# Redesigning a minibinder against a Vibrio SnoaL-like protein

A phenylalanine in a loop of the target, followed by a proline and a glycine, marked this site, with tyrosines and acidic residues nearby. The target was a SnoaL-like domain-containing protein from Vibrio, possibly a single domain of it, and the binder was a helical minibinder of 94 residues. Nothing here was measured: all structures were computed, and every statement about binding rests on a prediction.

Target sequence: MSTPSLNLTAYNAIDIYFNAEASPDDFQSAFDVNAVVVDEMQQYVGIKSILEWRDASRQKYQYTSRPIEITQVANKTIVKSIVEGNFPGSPVSLSYEFYIANDKIEKLEILG

Starting binder: NGVPSSAEVPELDVRRRSILIRLRRMMARAERIAERTSDEEFKERIRQLQFRLWRAFVRVRDLEPGEDYREEVDRLERLANMLEEEFREIRRDQ

The two are predicted to dock like this:
Amino acid sequence: MSTPSLNLTAYNAIDIYFNAEASPDDFQSAFDVNAVVVDEMQQYVGIKSILEWRDASRQKYQYTSRPIEITQVANKTIVKSIVEGNFPGSPVSLSYEFYIANDKIEKLEILG
Amino acid sequence: NGVPSSAEVPELDVRRRSILIRLRRMMARAERIAERTSDEEFKERIRQLQFRLWRAFVRVRDLEPGEDYREEVDRLERLANMLEEEFREIRRDQ
């Protein structure tokens, strides 16, 4: 049974992050200039590195992320997303842990 | 530390292929386990591992010799080792 997509309009930076059609300028606007993304033991520090990571990921993998649940735990905003694509075992749920300050993402950890 | 010498590339290619074989074997085993389990929580954990194994496999498969080739091979080997340990842990919890 599929779960409807979560409405993220109240979480502007996170909403931008999950918008697959966001331009590079729009995407980077969701992040603090010194933000860090942690994905599969790799750290991507700063806007340039994060944009390169996003572009490389989109070219290398063909999947979509659909947020279905959002929970606030201390200073983390945790989004559960259904990830679906051309990989064995699709779909799968992943946790995205956002650290938000001043309406910008300071850090994102993608947990598998 | 940058571009490896021409003599170093064949050794790195062997390591890359070894990582590919390990990842492919784990992916195949994870699929068989996921198909056979009726435990939905355990199945979801295996599916999450499958996704991470597949992403790692794609990175290793598409890796080409060039700047930082040795560093990337080292990093992907460590990732494969970590995924293998997590796979063992998930199976032990069953």

The binder laid its second helix across the site, from target Ser93 past Phe87 to Lys60 and Tyr61, while its third helix reached target Met41 and Gln42. Each candidate carried one substitution in the binder and was compared with the incumbent, the best design up to that point.

## R75Q

Binder Arg75, on the third helix, packed against target Gln42 and hydrogen-bonded to it. With glutamine there, predicted affinity was essentially unchanged, and the starting design remained the incumbent. Gln75 kept the hydrogen bond without the packing, so neither arginine's charge nor its length seemed necessary.

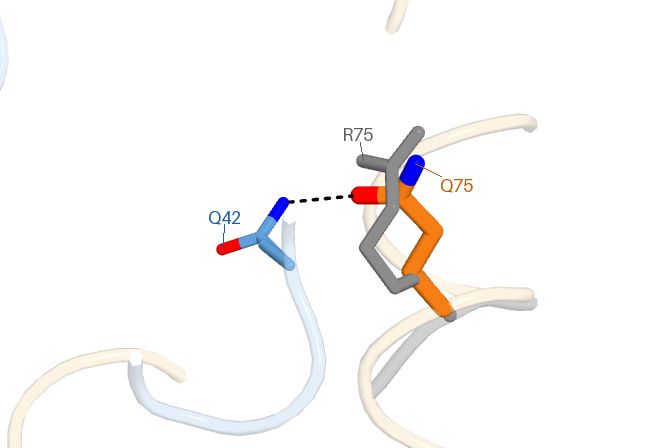
R75Q beside target Gln42, with the old side chain in gray, the new one in orange and target residues in blue. Only one of the repeated predictions is pictured each time, with dashes for its possible hydrogen bonds; a bond that most other predictions lack is treated as absent in the text.

## R59D

On the second helix, binder Arg59 lay against target Lys60. Aspartate increased predicted affinity, and this candidate became the incumbent.

Asp59 formed a salt bridge with target Lys60 and a hydrogen bond to target Tyr61. Elsewhere, binder Arg47 gained packing on target Val92, while binder Arg55 lost a backbone hydrogen bond to Tyr61. The likely benefit was that two neighbouring positive charges had become a complementary pair.

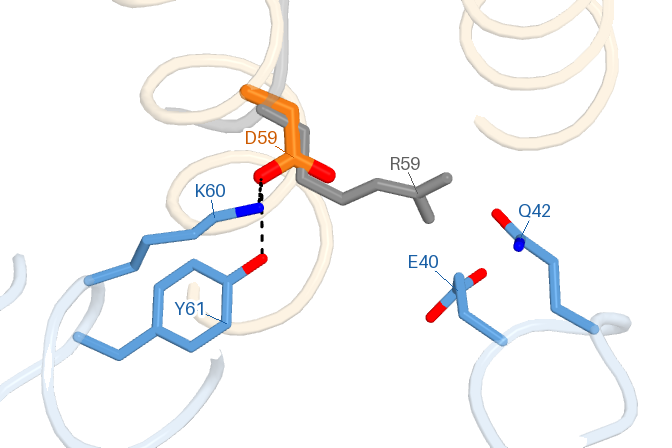
R59D with target Glu40, Gln42, Lys60 and Tyr61.

## R55M

One turn earlier, binder Arg55 packed on target Tyr61 and, in the new incumbent, made salt bridges to target Asp39 and Glu40. Predicted affinity decreased with methionine, which was not kept.

Met55 still lay on the tyrosine but could not pair with the acids, the probable cause of the decrease. Binder Arg47 also lost its packing on target Val92, and binder Arg75 let go of target Gln42.

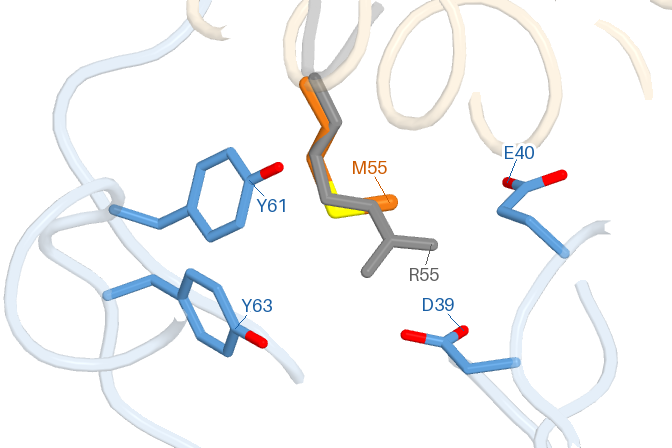
R55M with target Asp39, Glu40, Tyr61 and Tyr63.

## Q48V

Binder Gln48, on the second helix, packed on target Val92 and Gly112 and hydrogen-bonded to the backbone of target Ser93. Valine brought an increase in predicted affinity, so the incumbent now carried both R59D and Q48V.

Val48 packed on target Leu94 instead, and binder Phe51 and Arg52 both gained contact with target Leu111. Binder Glu44 lost its hydrogen bonds to Ser93, and binder Arg47 left Val92. A compact nonpolar side chain may have let the helix settle against the target's leucines, outweighing the lost polar contacts.

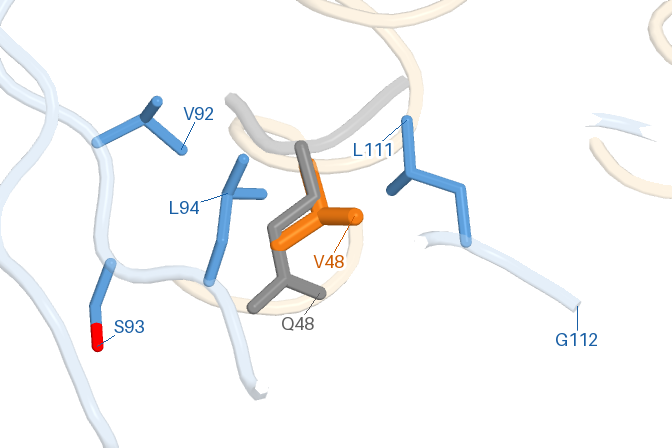
Q48V with target Val92, Ser93, Leu94, Leu111 and Gly112.

## V60A

Binder Val60, also on the second helix, had no steady contact with the target. Trimming it to alanine left predicted affinity about where it was, and the incumbent stood. Ala60 was likewise out of contact, which probably explained the indifference.

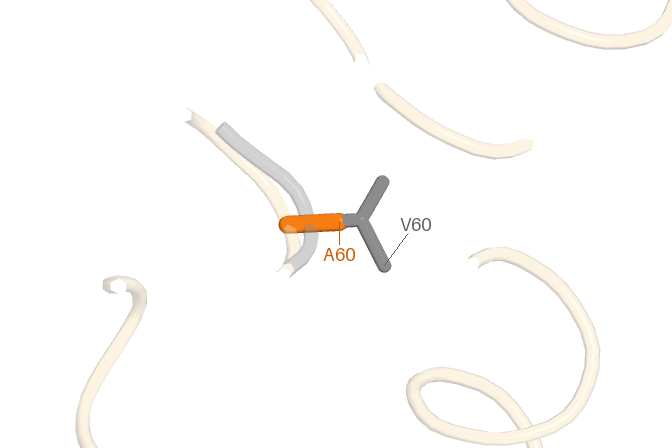
V60A, with no target residue close enough to be drawn.

## D13N

Binder Asp13 belonged to the first helix and lay clear of the target. Asparagine made no appreciable difference to predicted affinity and was not adopted. It too touched no target residue, so the charge it removed was presumably too remote to matter.

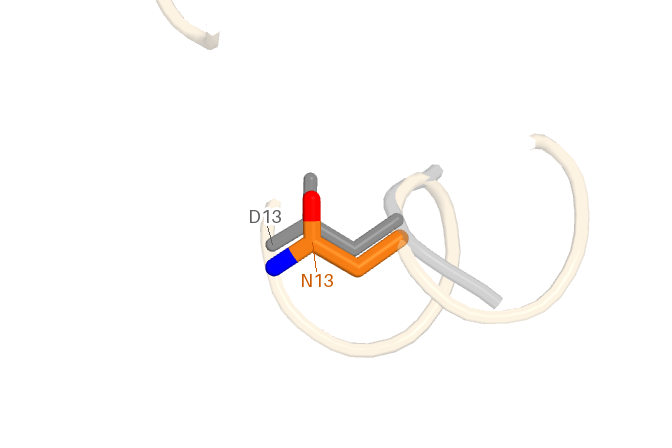
D13N, with no target residue near enough to appear.

## R55I

In this incumbent, binder Arg55 paired with target Asp39 and packed on target Tyr61. Predicted affinity decreased sharply with isoleucine, and arginine stayed.

Ile55 kept the tyrosine contact but not the salt bridge. Binder Gln50 also came away from target Pro88, and binder Leu79 from target Glu40. As with methionine, nonpolar packing apparently could not replace the charge pair.

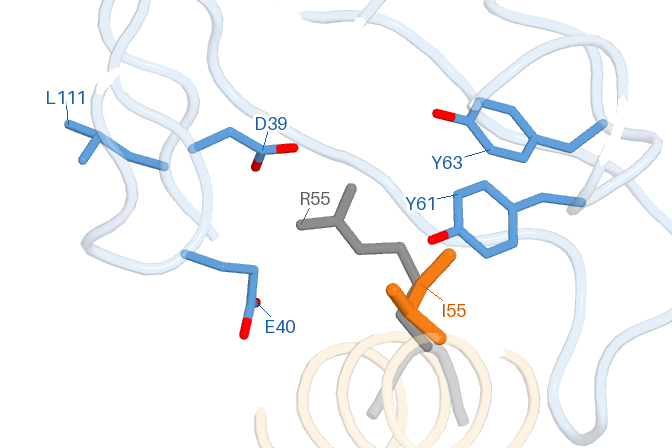
R55I with target Asp39, Glu40, Tyr61, Tyr63 and Leu111.

## R92A

Near the end of the third helix, binder Arg92 made no lasting target contact. The alanine candidate matched the incumbent in predicted affinity without displacing it. Ala92 made no contact either, consistent with a position outside the interface.

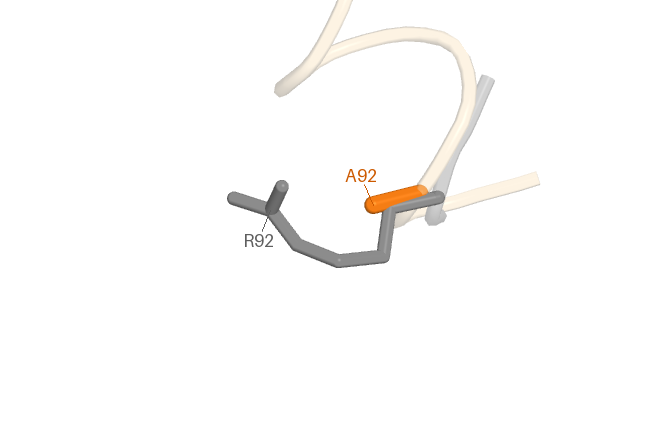
R92A, with no target residue within drawing range.

## E31A

Binder Glu31, on the first helix, only grazed target Gly89. Predicted affinity held steady with alanine, and the incumbent was retained. The glancing contact disappeared, as did the packing of binder Gln50 on target Pro88, suggesting that neither contributed much.

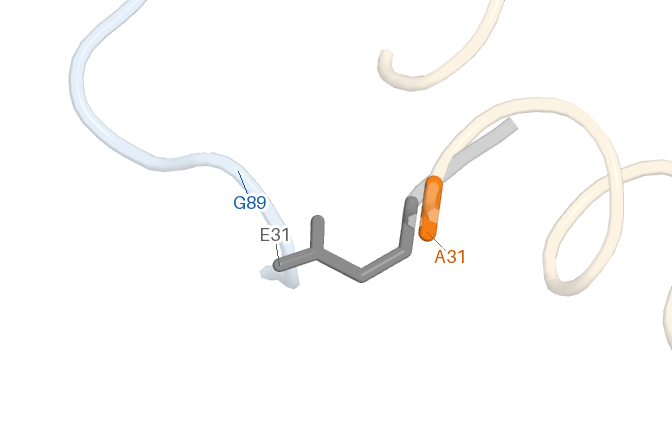
E31A beside target Gly89.

## F51N

From the middle of the second helix, binder Phe51 reached into a hydrophobic patch formed by target Tyr63, Val83, Phe87, Val92, Leu94 and Leu111. Asparagine caused a large decrease in predicted affinity and was discarded.

This candidate could not be placed on the target with confidence, so its contacts were unknown. A small polar amide would be expected to fill the patch poorly and to give up water there with little in return.

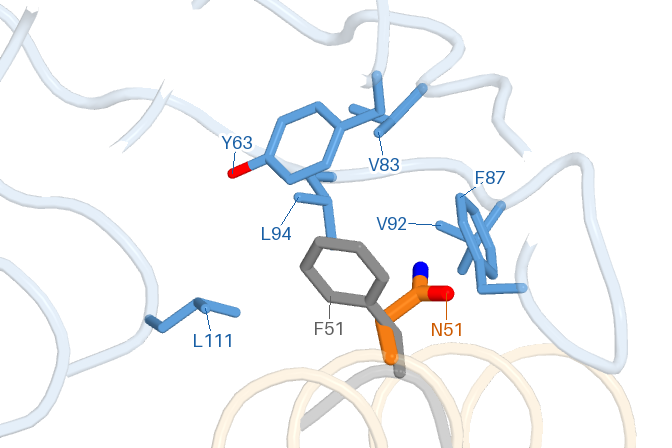
F51N, laid onto the incumbent's pose, with target Tyr63, Val83, Phe87, Val92, Leu94 and Leu111.

## F51L

The next candidate put leucine in place of binder Phe51, facing the same hydrophobic patch. Predicted affinity was about the same, so the incumbent kept its phenylalanine.

Leu51 packed on target Tyr63, Phe87, Val92 and Leu94 but no longer reached Val83 or Leu111. In possible compensation, binder Glu44 hydrogen-bonded to the backbone of target Ser93, binder Arg47 packed on Val92, and binder Arg55 hydrogen-bonded to Tyr63. Set beside asparagine, this suggested a need for hydrophobic bulk, aromatic or not.

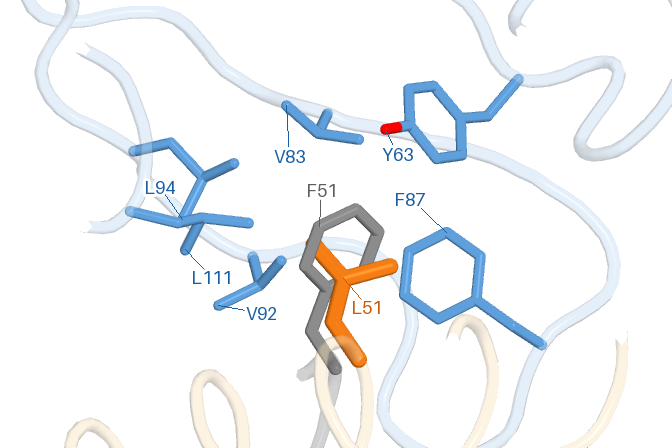
F51L with target Tyr63, Val83, Phe87, Val92, Leu94 and Leu111.

## R47E

Binder Arg47, on the second helix, rested on target Gly89. Reversing its charge with glutamate neither increased nor decreased predicted affinity noticeably, and the change was not carried forward. Glu47 just brushed target Val92, and binder Arg55 gained a hydrogen bond to target Tyr63. With no charged partner, the sign at position 47 seemed unimportant.

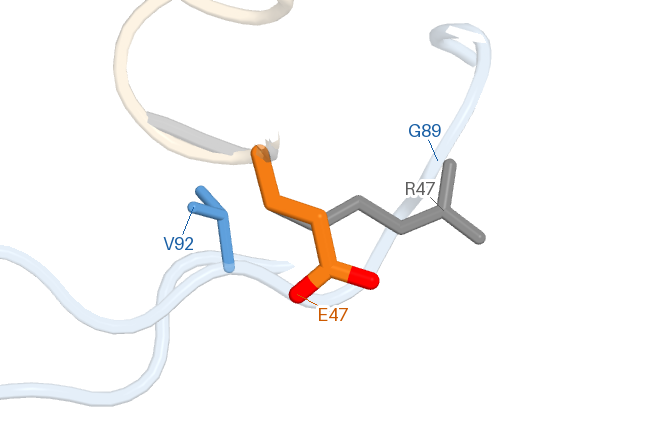
R47E with target Gly89 and Val92.

## R52E

Binder Arg52, on the second helix, formed a salt bridge with target Glu40 and packed on target Leu111. Glutamate decreased predicted affinity substantially and was rejected.

Glu52 held no steady target contact. Among other shifts, binder Val48 moved from target Leu94 to Gly112, binder Phe51 lost Leu111, and binder Arg75 lost its packing on target Gln42. The broken salt bridge was the likely cause, perhaps compounded by repulsion from Glu40.

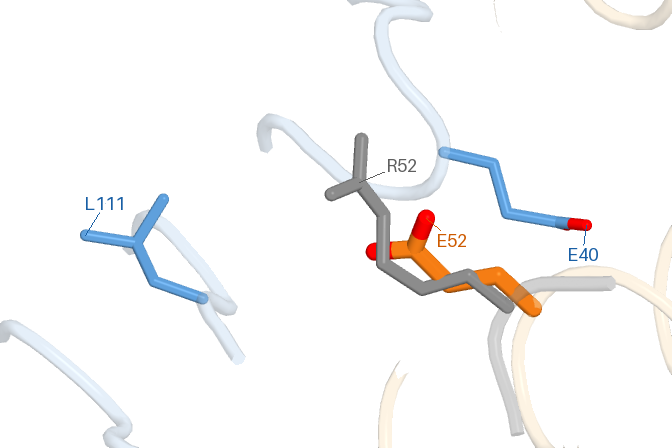
R52E with target Glu40 and Leu111.

## M82V

On the third helix, binder Met82 packed against target Met41. Valine gave much the same predicted affinity, leaving the incumbent in place. Val82 still touched Met41, so a shorter nonpolar side chain appeared sufficient.

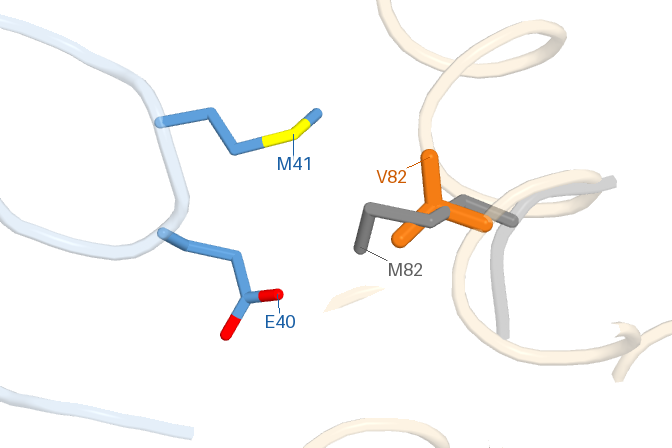
M82V with target Glu40 and Met41.

## W54G

Binder Trp54, on the second helix, lay against target Tyr61, Tyr63, Phe87 and Pro88. With glycine, predicted affinity decreased steeply, and tryptophan was retained.

Gly54 had no steady contact with the target. Binder Phe51 also lost target Leu111 and binder Val58 lost target Lys60, although binder Glu44 regained a hydrogen bond to the backbone of target Ser93. Removing the indole probably left the target's rings uncovered, and glycine may also have loosened the helix.

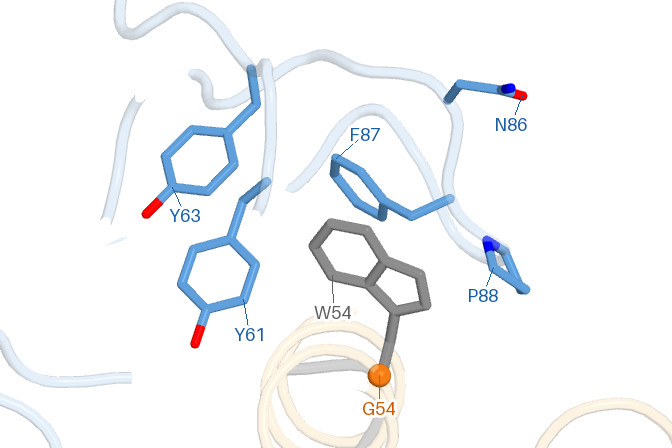
W54G with target Tyr61, Tyr63, Asn86, Phe87 and Pro88.

## R52V

Binder Arg52, the partner of target Glu40 and Leu111, was next replaced with valine. The decrease in predicted affinity was large, and the incumbent stood.

Val52 packed on Glu40 without pairing with it. Binder Phe51 lost Leu111 and binder Leu79 lost Glu40, while binder Val48 gained target Gly112. Since a neutral residue was also costly, repulsion alone could not explain this position. Arginine's salt bridge and long reach probably mattered in themselves.

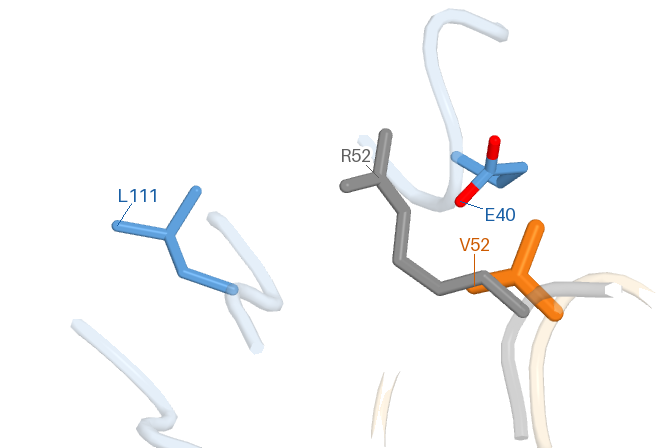
R52V with target Glu40 and Leu111.

## R55F

This candidate exchanged binder Arg55, with its salt bridge to target Asp39 and packing on target Tyr61, for phenylalanine. Predicted affinity showed a marked decrease, so the substitution was dropped.

Phe55 packed on both Tyr61 and target Tyr63, but binder Phe51 lost Tyr63 and target Leu111. Binder Val48 shifted from target Leu94 to Gly112, and binder Leu79 gained target Met41. The new ring may have crowded Phe51, but what methionine, isoleucine and phenylalanine shared was the missing charge beside Asp39.

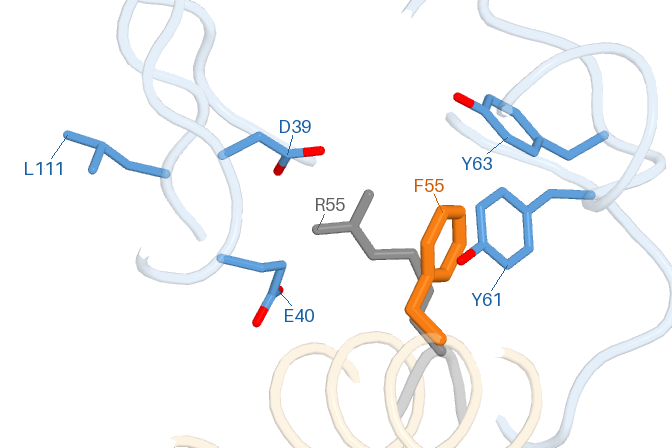
R55F with target Asp39, Glu40, Tyr61, Tyr63 and Leu111.

## R75A

Binder Arg75, still packed on target Gln42 and hydrogen-bonded to it, was cut back to alanine. Predicted affinity hardly moved, and the incumbent was kept. Ala75 made no steady contact, so even the hydrogen bond that glutamine had preserved seemed dispensable.

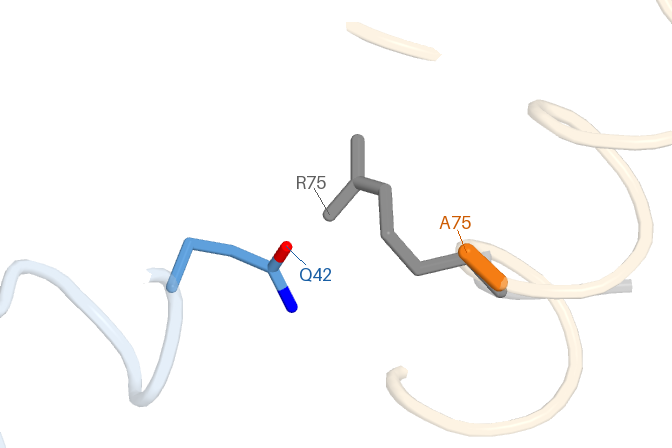
R75A beside target Gln42.

## L83M

Binder Leu83, on the third helix, made only marginal contact with target Glu40. Methionine left predicted affinity effectively level and was not taken up. Met83 had no steady target contact, but there had apparently been little to lose.

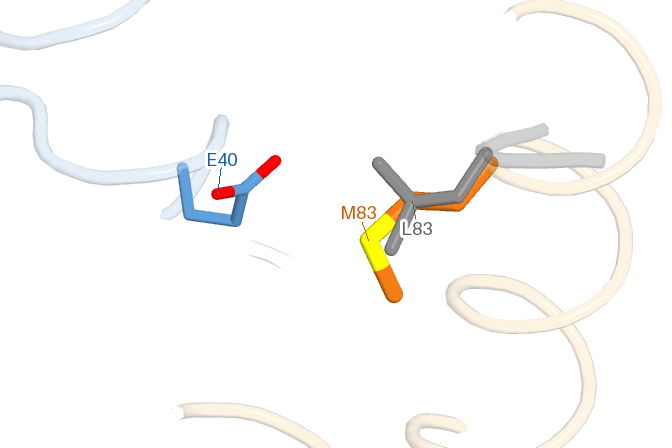
L83M beside target Glu40.

## The resulting design

The best design carried R59D and Q48V. Its predicted affinity was higher than that of the starting binder, and its interface was modelled with confidence.

Final binder: NGVPSSAEVPELDVRRRSILIRLRRMMARAERIAERTSDEEFKERIRVLQFRLWRAFVDVRDLEPGEDYREEVDRLERLANMLEEEFREIRRDQ

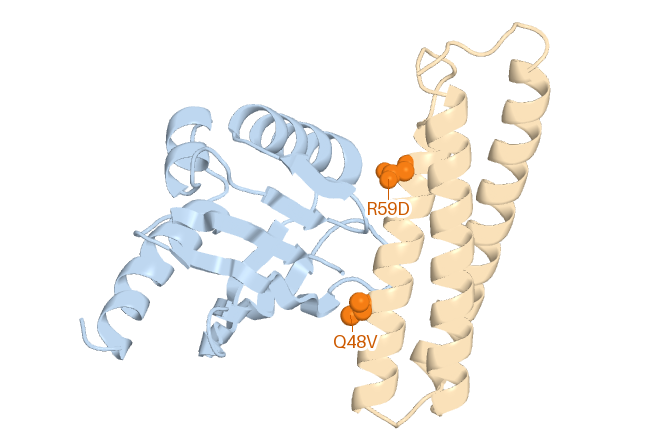
The whole final complex, with the target in pale blue, the binder in pale orange and the side chains changed by Q48V and R59D as orange spheres.

## What this target wants from a binder

The predictions favored a hydrophobic core along the binder's second helix. Position 51 needed a bulky nonpolar residue, phenylalanine or leucine, against target Tyr63, Phe87, Val92 and Leu94. Tryptophan at 54 covered target Tyr61, Tyr63, Phe87 and Pro88, though only glycine was tried in its place. At 48, valine against target Leu94 was preferred to glutamine.

Around that core, the predictions favored matched charges: binder Arg52 against target Glu40, binder Arg55 against target Asp39, and binder Asp59 against target Lys60. Binder positions 47, 75 and 82 touched the target but tolerated the substitutions tried, as did the marginal or remote positions 13, 31, 60, 83 and 92.

The computed results argued against a small polar residue at 51, stripping the side chain from 54, an acidic or nonpolar replacement at 52, nonpolar residues at 55, and a positive charge at 59 facing the target's lysine.